# Side-chain swaps in an antibody Fv against an Aurantimonas toxin

The target was a toxin from Aurantimonas sp. 22II-16-19i, possibly a single domain of it.

Target sequence: MKIAWSDEKDAILKQQYGFGFDRVVVALSAERLLDERAHPNRVRYPHQYQWIVEIDGYAWVVPFVRRADGVFFKTMYPSRKATKHYLESRK

Starting Fv, with heavy (HC) and light (LC) chains each numbered sequentially: VH: EVQLVESGGGLVQPGGSLRLSCAASGYTSTILVMHWVRQAPGKGLEWVARVNDLIDQTSYNQKFKGRFTLSVDNSKNTAYLQMNSLRAEDTAVYYCARHDPRWWGQGTLVTVSS VL: DIQMTQSPSSLSASVGDRVTITCRSSQSITGSDGKNYLHWYQQKPGKAPKLLIYTASRLQSGVPSRFSGSGSGTDFTLTISSLQPEDFATYFCSQSYSSKTTFGQGTKVEIK

Folding the sequences together gives this model.
């Protein structure tokens, strides 16, 4: 599978979070995929999907689009809701 | 949602070959980690093989000793199970499944009989 | 290879009963990250398996809260707190700790 992204977006993410899309690839290679779903805004983003990925004990949402033999990452952001849902024990 | 559809099952004589296909349907068509799991009539689940397609890592149940080969064609969003030198005990429903596994297809029946 | 042993192989129970199924692995399946790589599945006749519980204790989306899982290391338990008519099925455990996934032999839950 081929994974691609915008270098400009990756640079913005590295400035914002201290790391970028390469950390998502590392997490996926280590089988840290938590879930896969369609983008919740189907009207605005009918072709986007989301991977929910664990990075450093926290859940990250990674919107992407499908390409012929892989995916293109659009962005990534941490999610408290997803962290609570997938990574924290229920009490 | 993830939807997987197996095909290519059928009746085959002992010693024969079949290639099973597992295609993602709908809008979630990316294969990352993929399994084949089989279930003989009235029996439990038996893992056959898996692939992590990101790192080209494939693992097999040694019970099948090179008779079965898993491959992935990302351009078609399809995984394959090539089954050779089939035996009567290979009669089973063959499922494809993704992740740990989490999402399963409906299964395809393989019958190996004279 | 990591062998998974379920107990019991079958049981009969009535609607409303508390049901407990155990799964034992031949070696620890708790990772260095503290996660238990143990999963539970439900299978009804003629249907594909359905994931219920992942990583020993986490409920899959859409699964009723009467299902719960516990355990660590080598010993794991699936509990159905109040058995419902739709819960009569066969249950499997599996491990994903190694690259060679293995399943328990299954536990058939039947109506009494």

All structures were computed rather than measured, so every effect on binding is a prediction.

## 1. CDR-H1 and CDR-H2

HC Y27F, I31R, N52R and L54V together seemed to diminish predicted affinity sharply relative to the starting design, which remained the current lead. HC Y27 had rested against target A38 and Y49, HC I31 had grazed target M1, and HC N52 had hydrogen-bonded to target E31 and the S29 backbone. HC L54 had lain against target I3, L28 and S29. The mutant could not be placed reliably, so no single swap could be blamed.

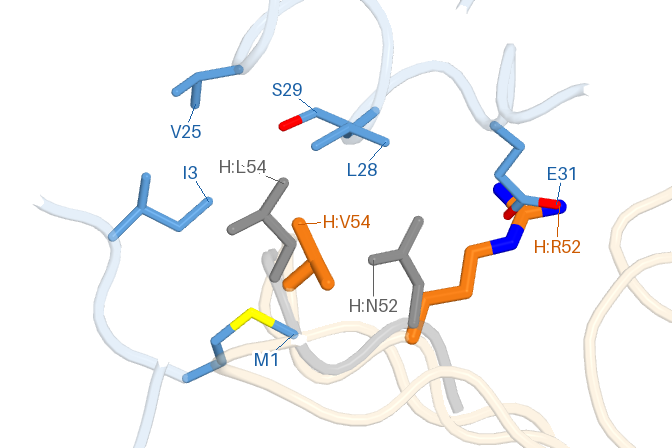
HC L54V and N52R overlaid on the earlier pose near target I3, L28, S29 and E31, with old side chains gray, new ones orange and target residues blue. Here and below, any dashes link polar atoms that lie close in one sampled model; the text goes by what most predictions agree on, which may be fewer bonds.

## 2. CDR-H1 and CDR-H2

After HC L32I and L54F, the binder was predicted to hold the target more loosely than the current lead did. Both leucines had covered a largely nonpolar patch, HC L32 touching target M1 and L28. The mutant's orientation was uncertain, but both replacements were still hydrophobic, suggesting that shape mattered here.

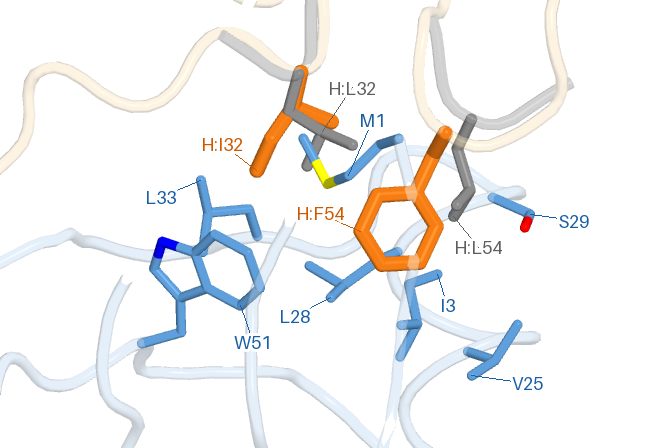
HC L54F and L32I beside target M1, I3, L28 and W51.

## 3. CDR-H1

Carrying HC S29E, the binder was expected to attach less firmly. The serine had only brushed target R66. Glutamate could in principle pair with that arginine, but no dependable binding mode emerged, and the old contact did not explain the loss.

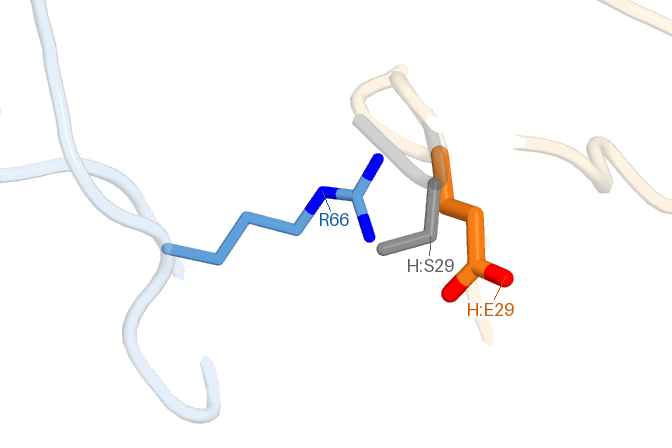
HC S29E beside target R66.

## 4. CDR-H1 and CDR-H2

The combination of HC T28M, L32E, N52Q and L54F was expected to weaken the complex greatly. It altered the packing of HC T28 against target Y49, the hydrogen-bonding HC N52 and both leucines. The new contacts were unresolved, although a charge at HC 32 would plausibly be costly beside nonpolar target M1 and L28.

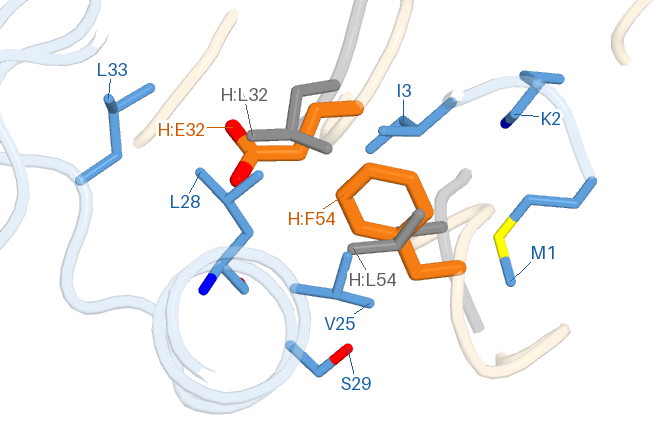
HC L54F and L32E near target M1, I3, L28 and L33.

## 5. CDR-L1

LC K35Y with H39K seemed to enhance predicted affinity substantially, and this mutant became the current lead. LC K35 had formed a salt bridge with target E54 but sat close to the like charge of target R32. The tyrosine instead lay against R32 and hydrogen-bonded to the target E31 backbone. At LC 39, lysine reached target E31 with a salt bridge where histidine had made no lasting contact.

HC H99 and D100 also closed onto target E31, while HC V33 and R50 lost hold of it. Relief of repulsion and the new ion pair were both plausible contributors, and this mutant did not separate them.

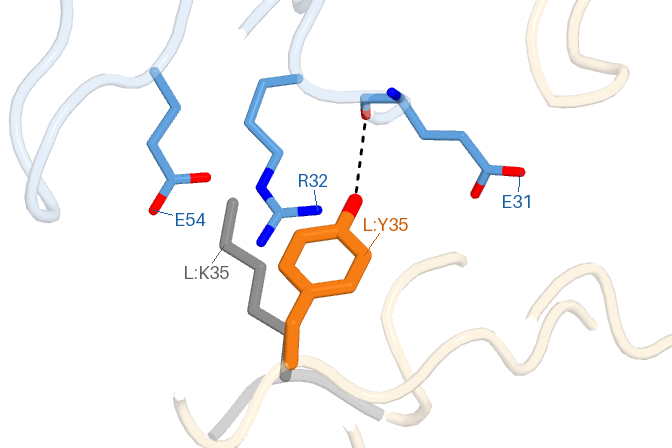
LC K35Y near target E31, R32 and E54, with the old binder overlaid on the new pose.

## 6. CDR-H1 and CDR-L1

After HC Y27H and S29T plus LC D33E and Y35I, the modelled grip was far looser than the current lead's. In the lead, HC Y27 touched target R37 and A38, HC S29 hydrogen-bonded to target E36, and LC D33 and Y35 both engaged target R32. No trustworthy arrangement was found. Glutamate kept the charge at LC 33 but changed its reach, and isoleucine lacked the tyrosine's ring and hydroxyl.

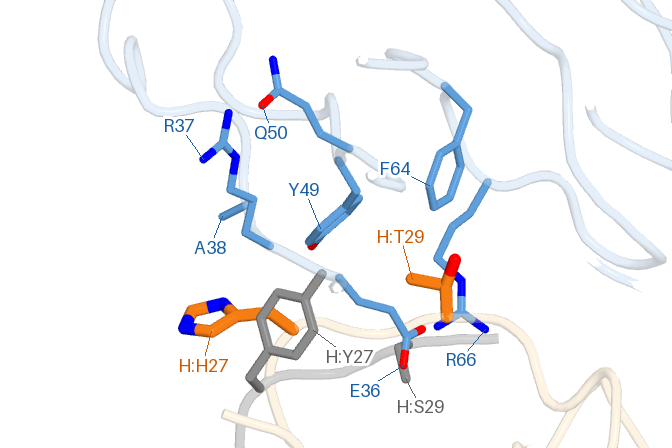
HC S29T and Y27H overlaid on the earlier pose near target E36, R37, A38 and Y49.

## 7. All three HC loops and CDR-L2

Carrying HC T28W, D53V and H99Q with LC R58F, the binder was predicted to attach much less firmly. HC T28 had skimmed target R66, HC D53 had bonded backbone to backbone with target M1, and HC H99 had hydrogen-bonded to the backbone of target E31 and L33. LC R58 now held a salt bridge to target E54 in the lead, which phenylalanine could not supply. The mutant's placement was too uncertain to apportion the loss.

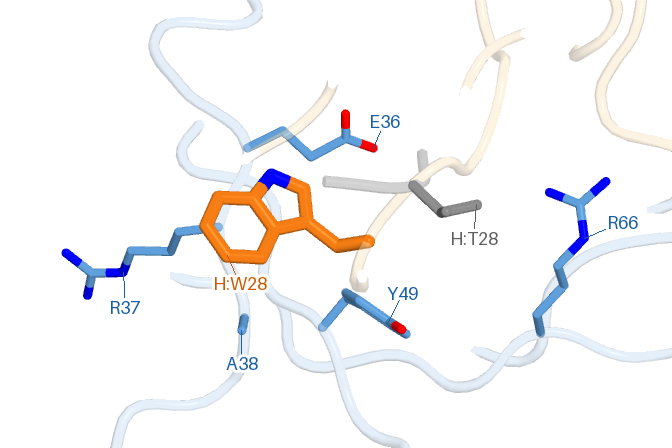
HC T28W near target E36, Y49 and R66.

## 8. CDR-H1, CDR-H3, CDR-L1 and CDR-L3

HC T28D and D100F with LC Y35M and S96M were expected to weaken the complex severely. HC D100 had pressed against target E31 despite their shared charge, while LC Y35 and S96 had hydrogen-bonded to that residue. With no credible model of the mutant complex, one could only infer that nonpolar replacements suited this polar spot poorly.

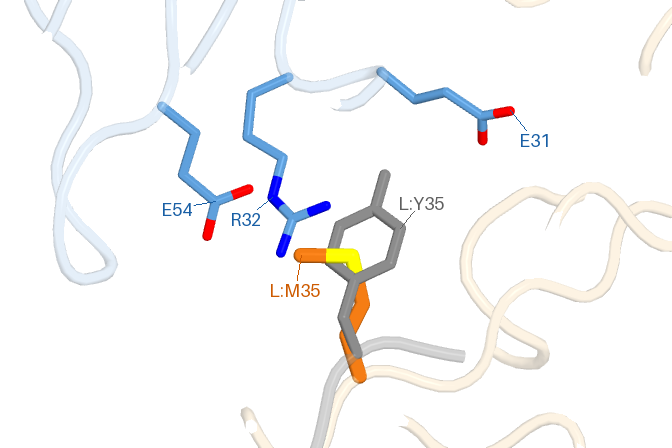
LC Y35M overlaid on the earlier pose near target E31, R32 and E54.

## 9. All three HC loops and CDR-L1

HC L32Y, L54H and R98W with LC K39A seemed to diminish predicted affinity heavily. Rings replaced the leucines covering target M1, I3, L28 and W51. The other swaps removed the charges pairing HC R98 with target E36 and LC K39 with target E31. Either kind of change might have mattered, and the mutant had no well-defined position.

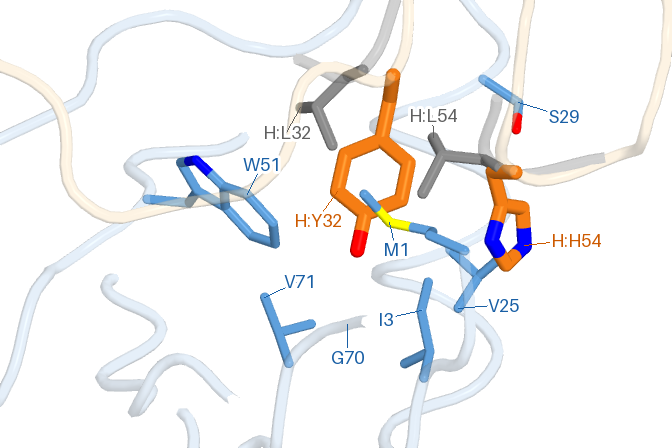
HC L54H and L32Y overlaid on the earlier pose near target M1, I3, S29 and W51.

## 10. All three HC loops and CDR-L1

After HC Y27H, L54I and R98K plus LC D33S, the binder was predicted to hold on far more loosely than the current lead. Isoleucine preserved hydrophobicity beside target I3 and L28, and lysine preserved the charge facing target E36, but serine could not form a salt bridge with target R32. The new contacts could not be established, leaving the conservative swaps untested individually.

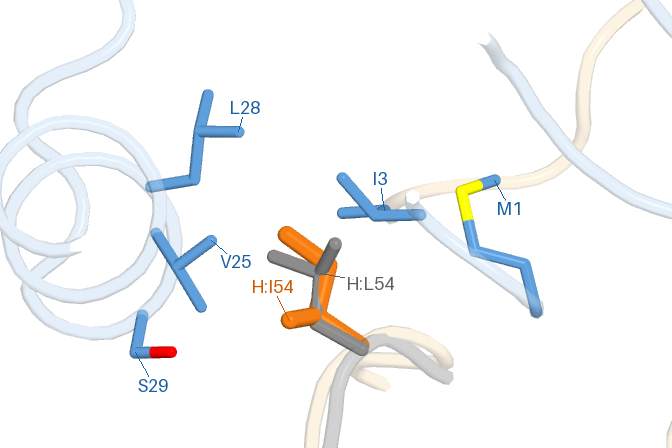
HC L54I beside target M1, I3, L28 and S29.

## 11. CDR-H1, CDR-H3, CDR-L1 and CDR-L2

Carrying HC I31G and W103Y with LC Y35A and R58A, the binder was expected to attach much less firmly. Every swap shrank a side chain, including HC W103 against target L33, LC Y35 against target R32 and LC R58 opposite target E54. Lost packing and charge pairing offered a likely explanation, though the docking was inconclusive.

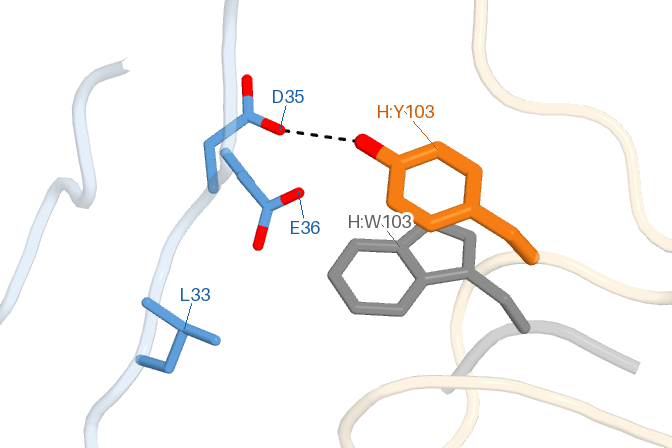
HC W103Y near target L33, D35 and E36.

## 12. CDR-L2

LC R58S was expected to weaken the complex. The salt bridge with target E54 disappeared, and the serine instead touched and hydrogen-bonded to target R90. HC Y27 also gained a hydrogen bond to the target E36 backbone. These additions apparently did not repay the lost ion pair, consistent with the poor showing of mutants containing phenylalanine or alanine at LC 58.

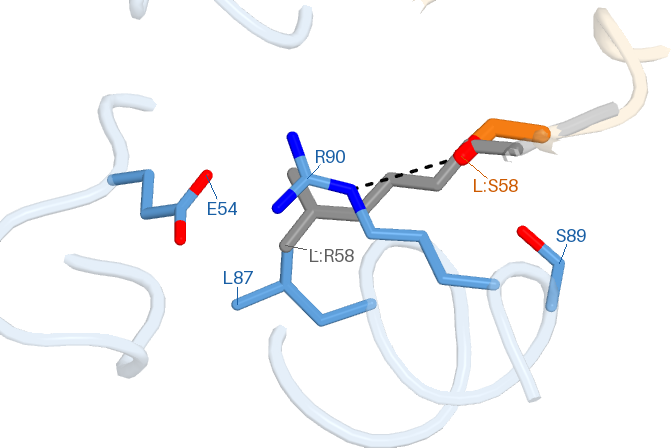
LC R58S near target E54, L87, S89 and R90.

## 13. CDR-H2

HC D56N seemed to leave predicted affinity essentially intact, and it was not carried forward. Neither residue made a persistent contact with the target, which probably explained why removing the charge mattered so little.

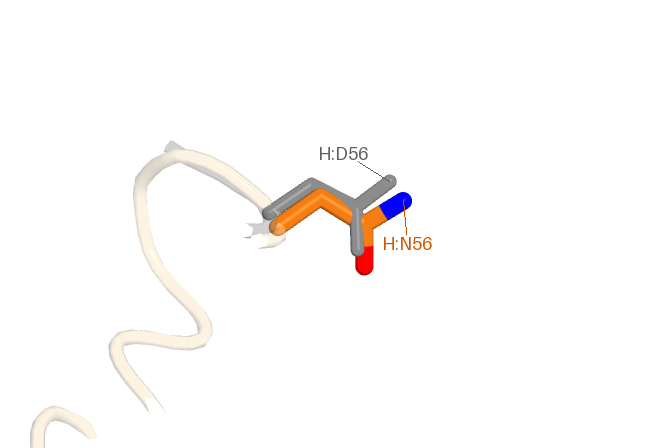
HC D56N, with no target residue close enough to be drawn.

## 14. CDR-H2 and CDR-H3

After HC N52V and R98M, the modelled hold was much looser than the current lead's. HC N52 had been only marginally in touch with target S29, whereas HC R98 had formed a salt bridge with target E36. Neither replacement engaged the target, and packing of HC W103 on target L33 and LC Y37 on target E31 also lapsed. The lost salt bridge was the likelier cause, although it was not isolated.

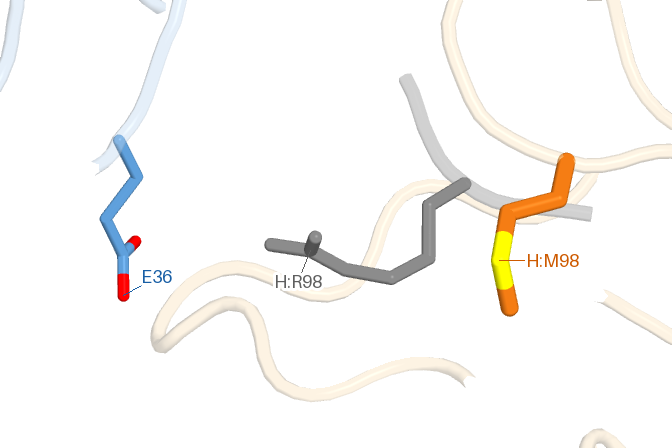
HC R98M beside target E36.

## 15. CDR-L1

Carrying LC D33F, the binder was predicted to attach far less firmly. This lone swap removed the carboxylate paired with target R32 and left no convincing bound structure. The earlier serine and glutamate mutants had also fared badly, albeit alongside other swaps, suggesting that both the charge and the short reach of aspartate suited this position.

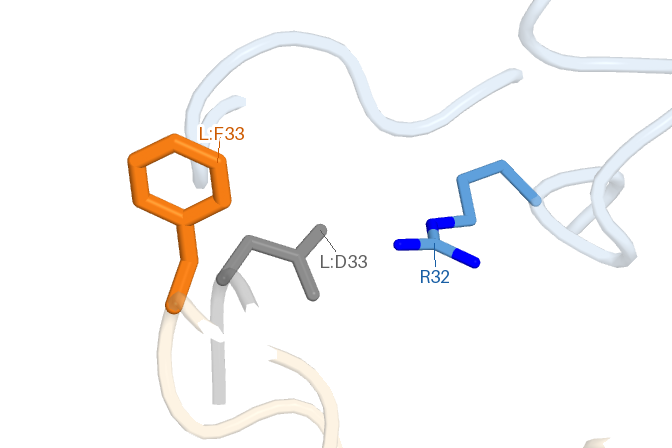
LC D33F overlaid on the earlier pose beside target R32.

## 16. CDR-L3

LC K100P was expected to strengthen the complex, and the mutant became the current lead. Neither lysine nor proline contacted the target steadily. Elsewhere, HC N52 gained a hydrogen bond to target S29 and HC D53 settled against target M1, while HC L54 lost its contact with target S29. Proline may have stiffened the loop, but the contacts gave no direct explanation.

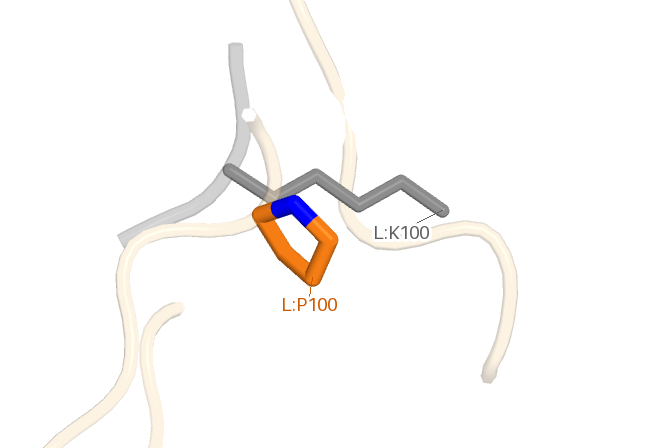
LC K100P, with no target residue near enough to be shown.

## 17. CDR-H2, CDR-H3 and CDR-L1

HC Q57E, H99N and P101L with LC K39H seemed to enhance predicted affinity, and all were carried into the current lead. HC 57 and 101 made no regular target contact before or after. HC N99 hydrogen-bonded to the backbone of both target E31 and L33, where the histidine in the preceding lead had bonded only to L33.

Restoring LC H39 gave up the salt bridge to target E31, and LC Y35, Y37 and S96 also let go of that residue. HC V33 and H35 took it up through packing and a hydrogen bond, respectively. The LC 39 lysine was therefore dispensable in this setting, though no single swap could be credited with the gain.

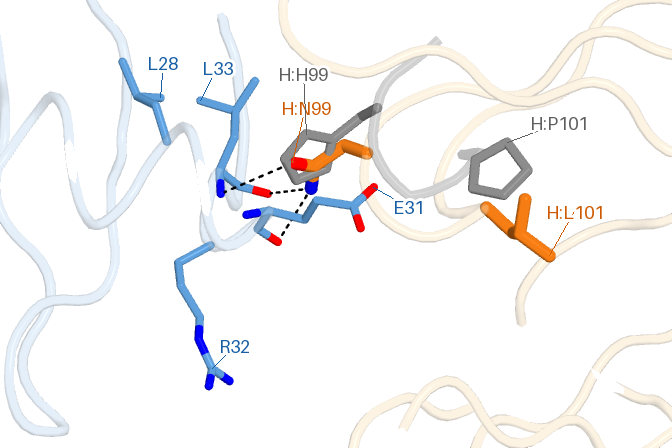
HC H99N and P101L near target L28, E31, R32 and L33.

## 18. CDR-H3

After HC N99H and D100P, the binder was predicted to hold the target far more loosely than the current lead did. The histidine bonded to the backbone of target L28 and E31 instead of E31 and L33. HC D100 had hydrogen-bonded to target E31 through its backbone, whereas proline, which has no backbone NH, made only glancing contact. HC N52 and R102 also lost their bonds to target S29 and L33. Since earlier leads had accommodated HC H99, proline was the more probable culprit.

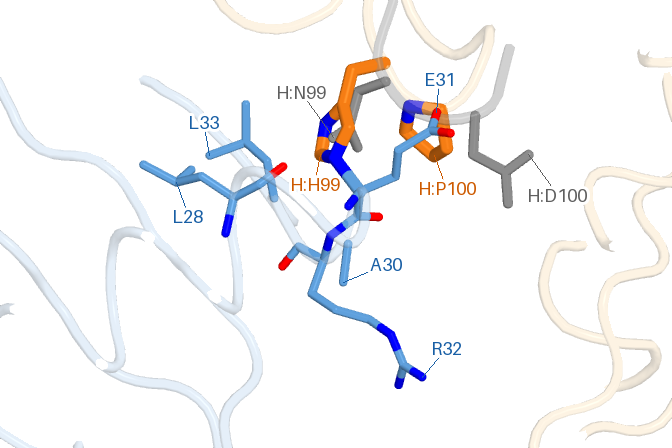
HC N99H and D100P near target L28, E31, R32 and L33.

## The final design and the target's preferences

Mutant 17 was the best design overall, with a confidently modelled interface and predicted binding far stronger than at the start. It carried HC Q57E, H99N and P101L with LC K35Y and K100P.

Final sequence: VH: EVQLVESGGGLVQPGGSLRLSCAASGYTSTILVMHWVRQAPGKGLEWVARVNDLIDETSYNQKFKGRFTLSVDNSKNTAYLQMNSLRAEDTAVYYCARNDLRWWGQGTLVTVSS VL: DIQMTQSPSSLSASVGDRVTITCRSSQSITGSDGYNYLHWYQQKPGKAPKLLIYTASRLQSGVPSRFSGSGSGTDFTLTISSLQPEDFATYFCSQSYSSPTTFGQGTKVEIK

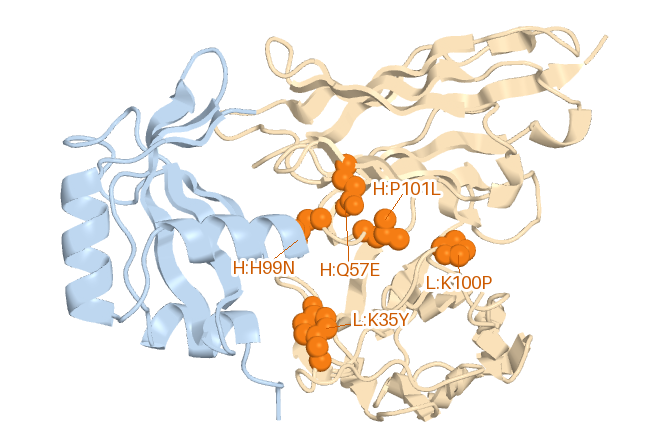
The whole final complex, with the target pale blue, the binder pale orange and side chains that differ from the start as orange spheres.

The predictions favored a binder that enclosed the target's E31–L33 loop. Target R32 was best met by aspartate at LC 33 and tyrosines at LC 35 and 37. Target E31 and the neighboring backbone were served by hydrogen-bond donors: HC H35, N99, R102 and the backbone of D100. On the flanks, the models favored arginines at HC 98 and LC 58 opposite target E36 and E54, and tryptophan at HC 103 against target L33–D35. Leucines at HC 32 and 54 covered target M1, I3, L28 and W51, with HC N52 bonding to target S29. Proline at LC 100 helped without a direct contact.

The clearest things to avoid, each tested alone, were phenylalanine at LC 33, serine at LC 58 and glutamate at HC 29. Combined swaps also argued, less directly, against lysine at LC 35 beside target R32, proline at HC 100, removal of the charge at HC 98 and replacement of either leucine.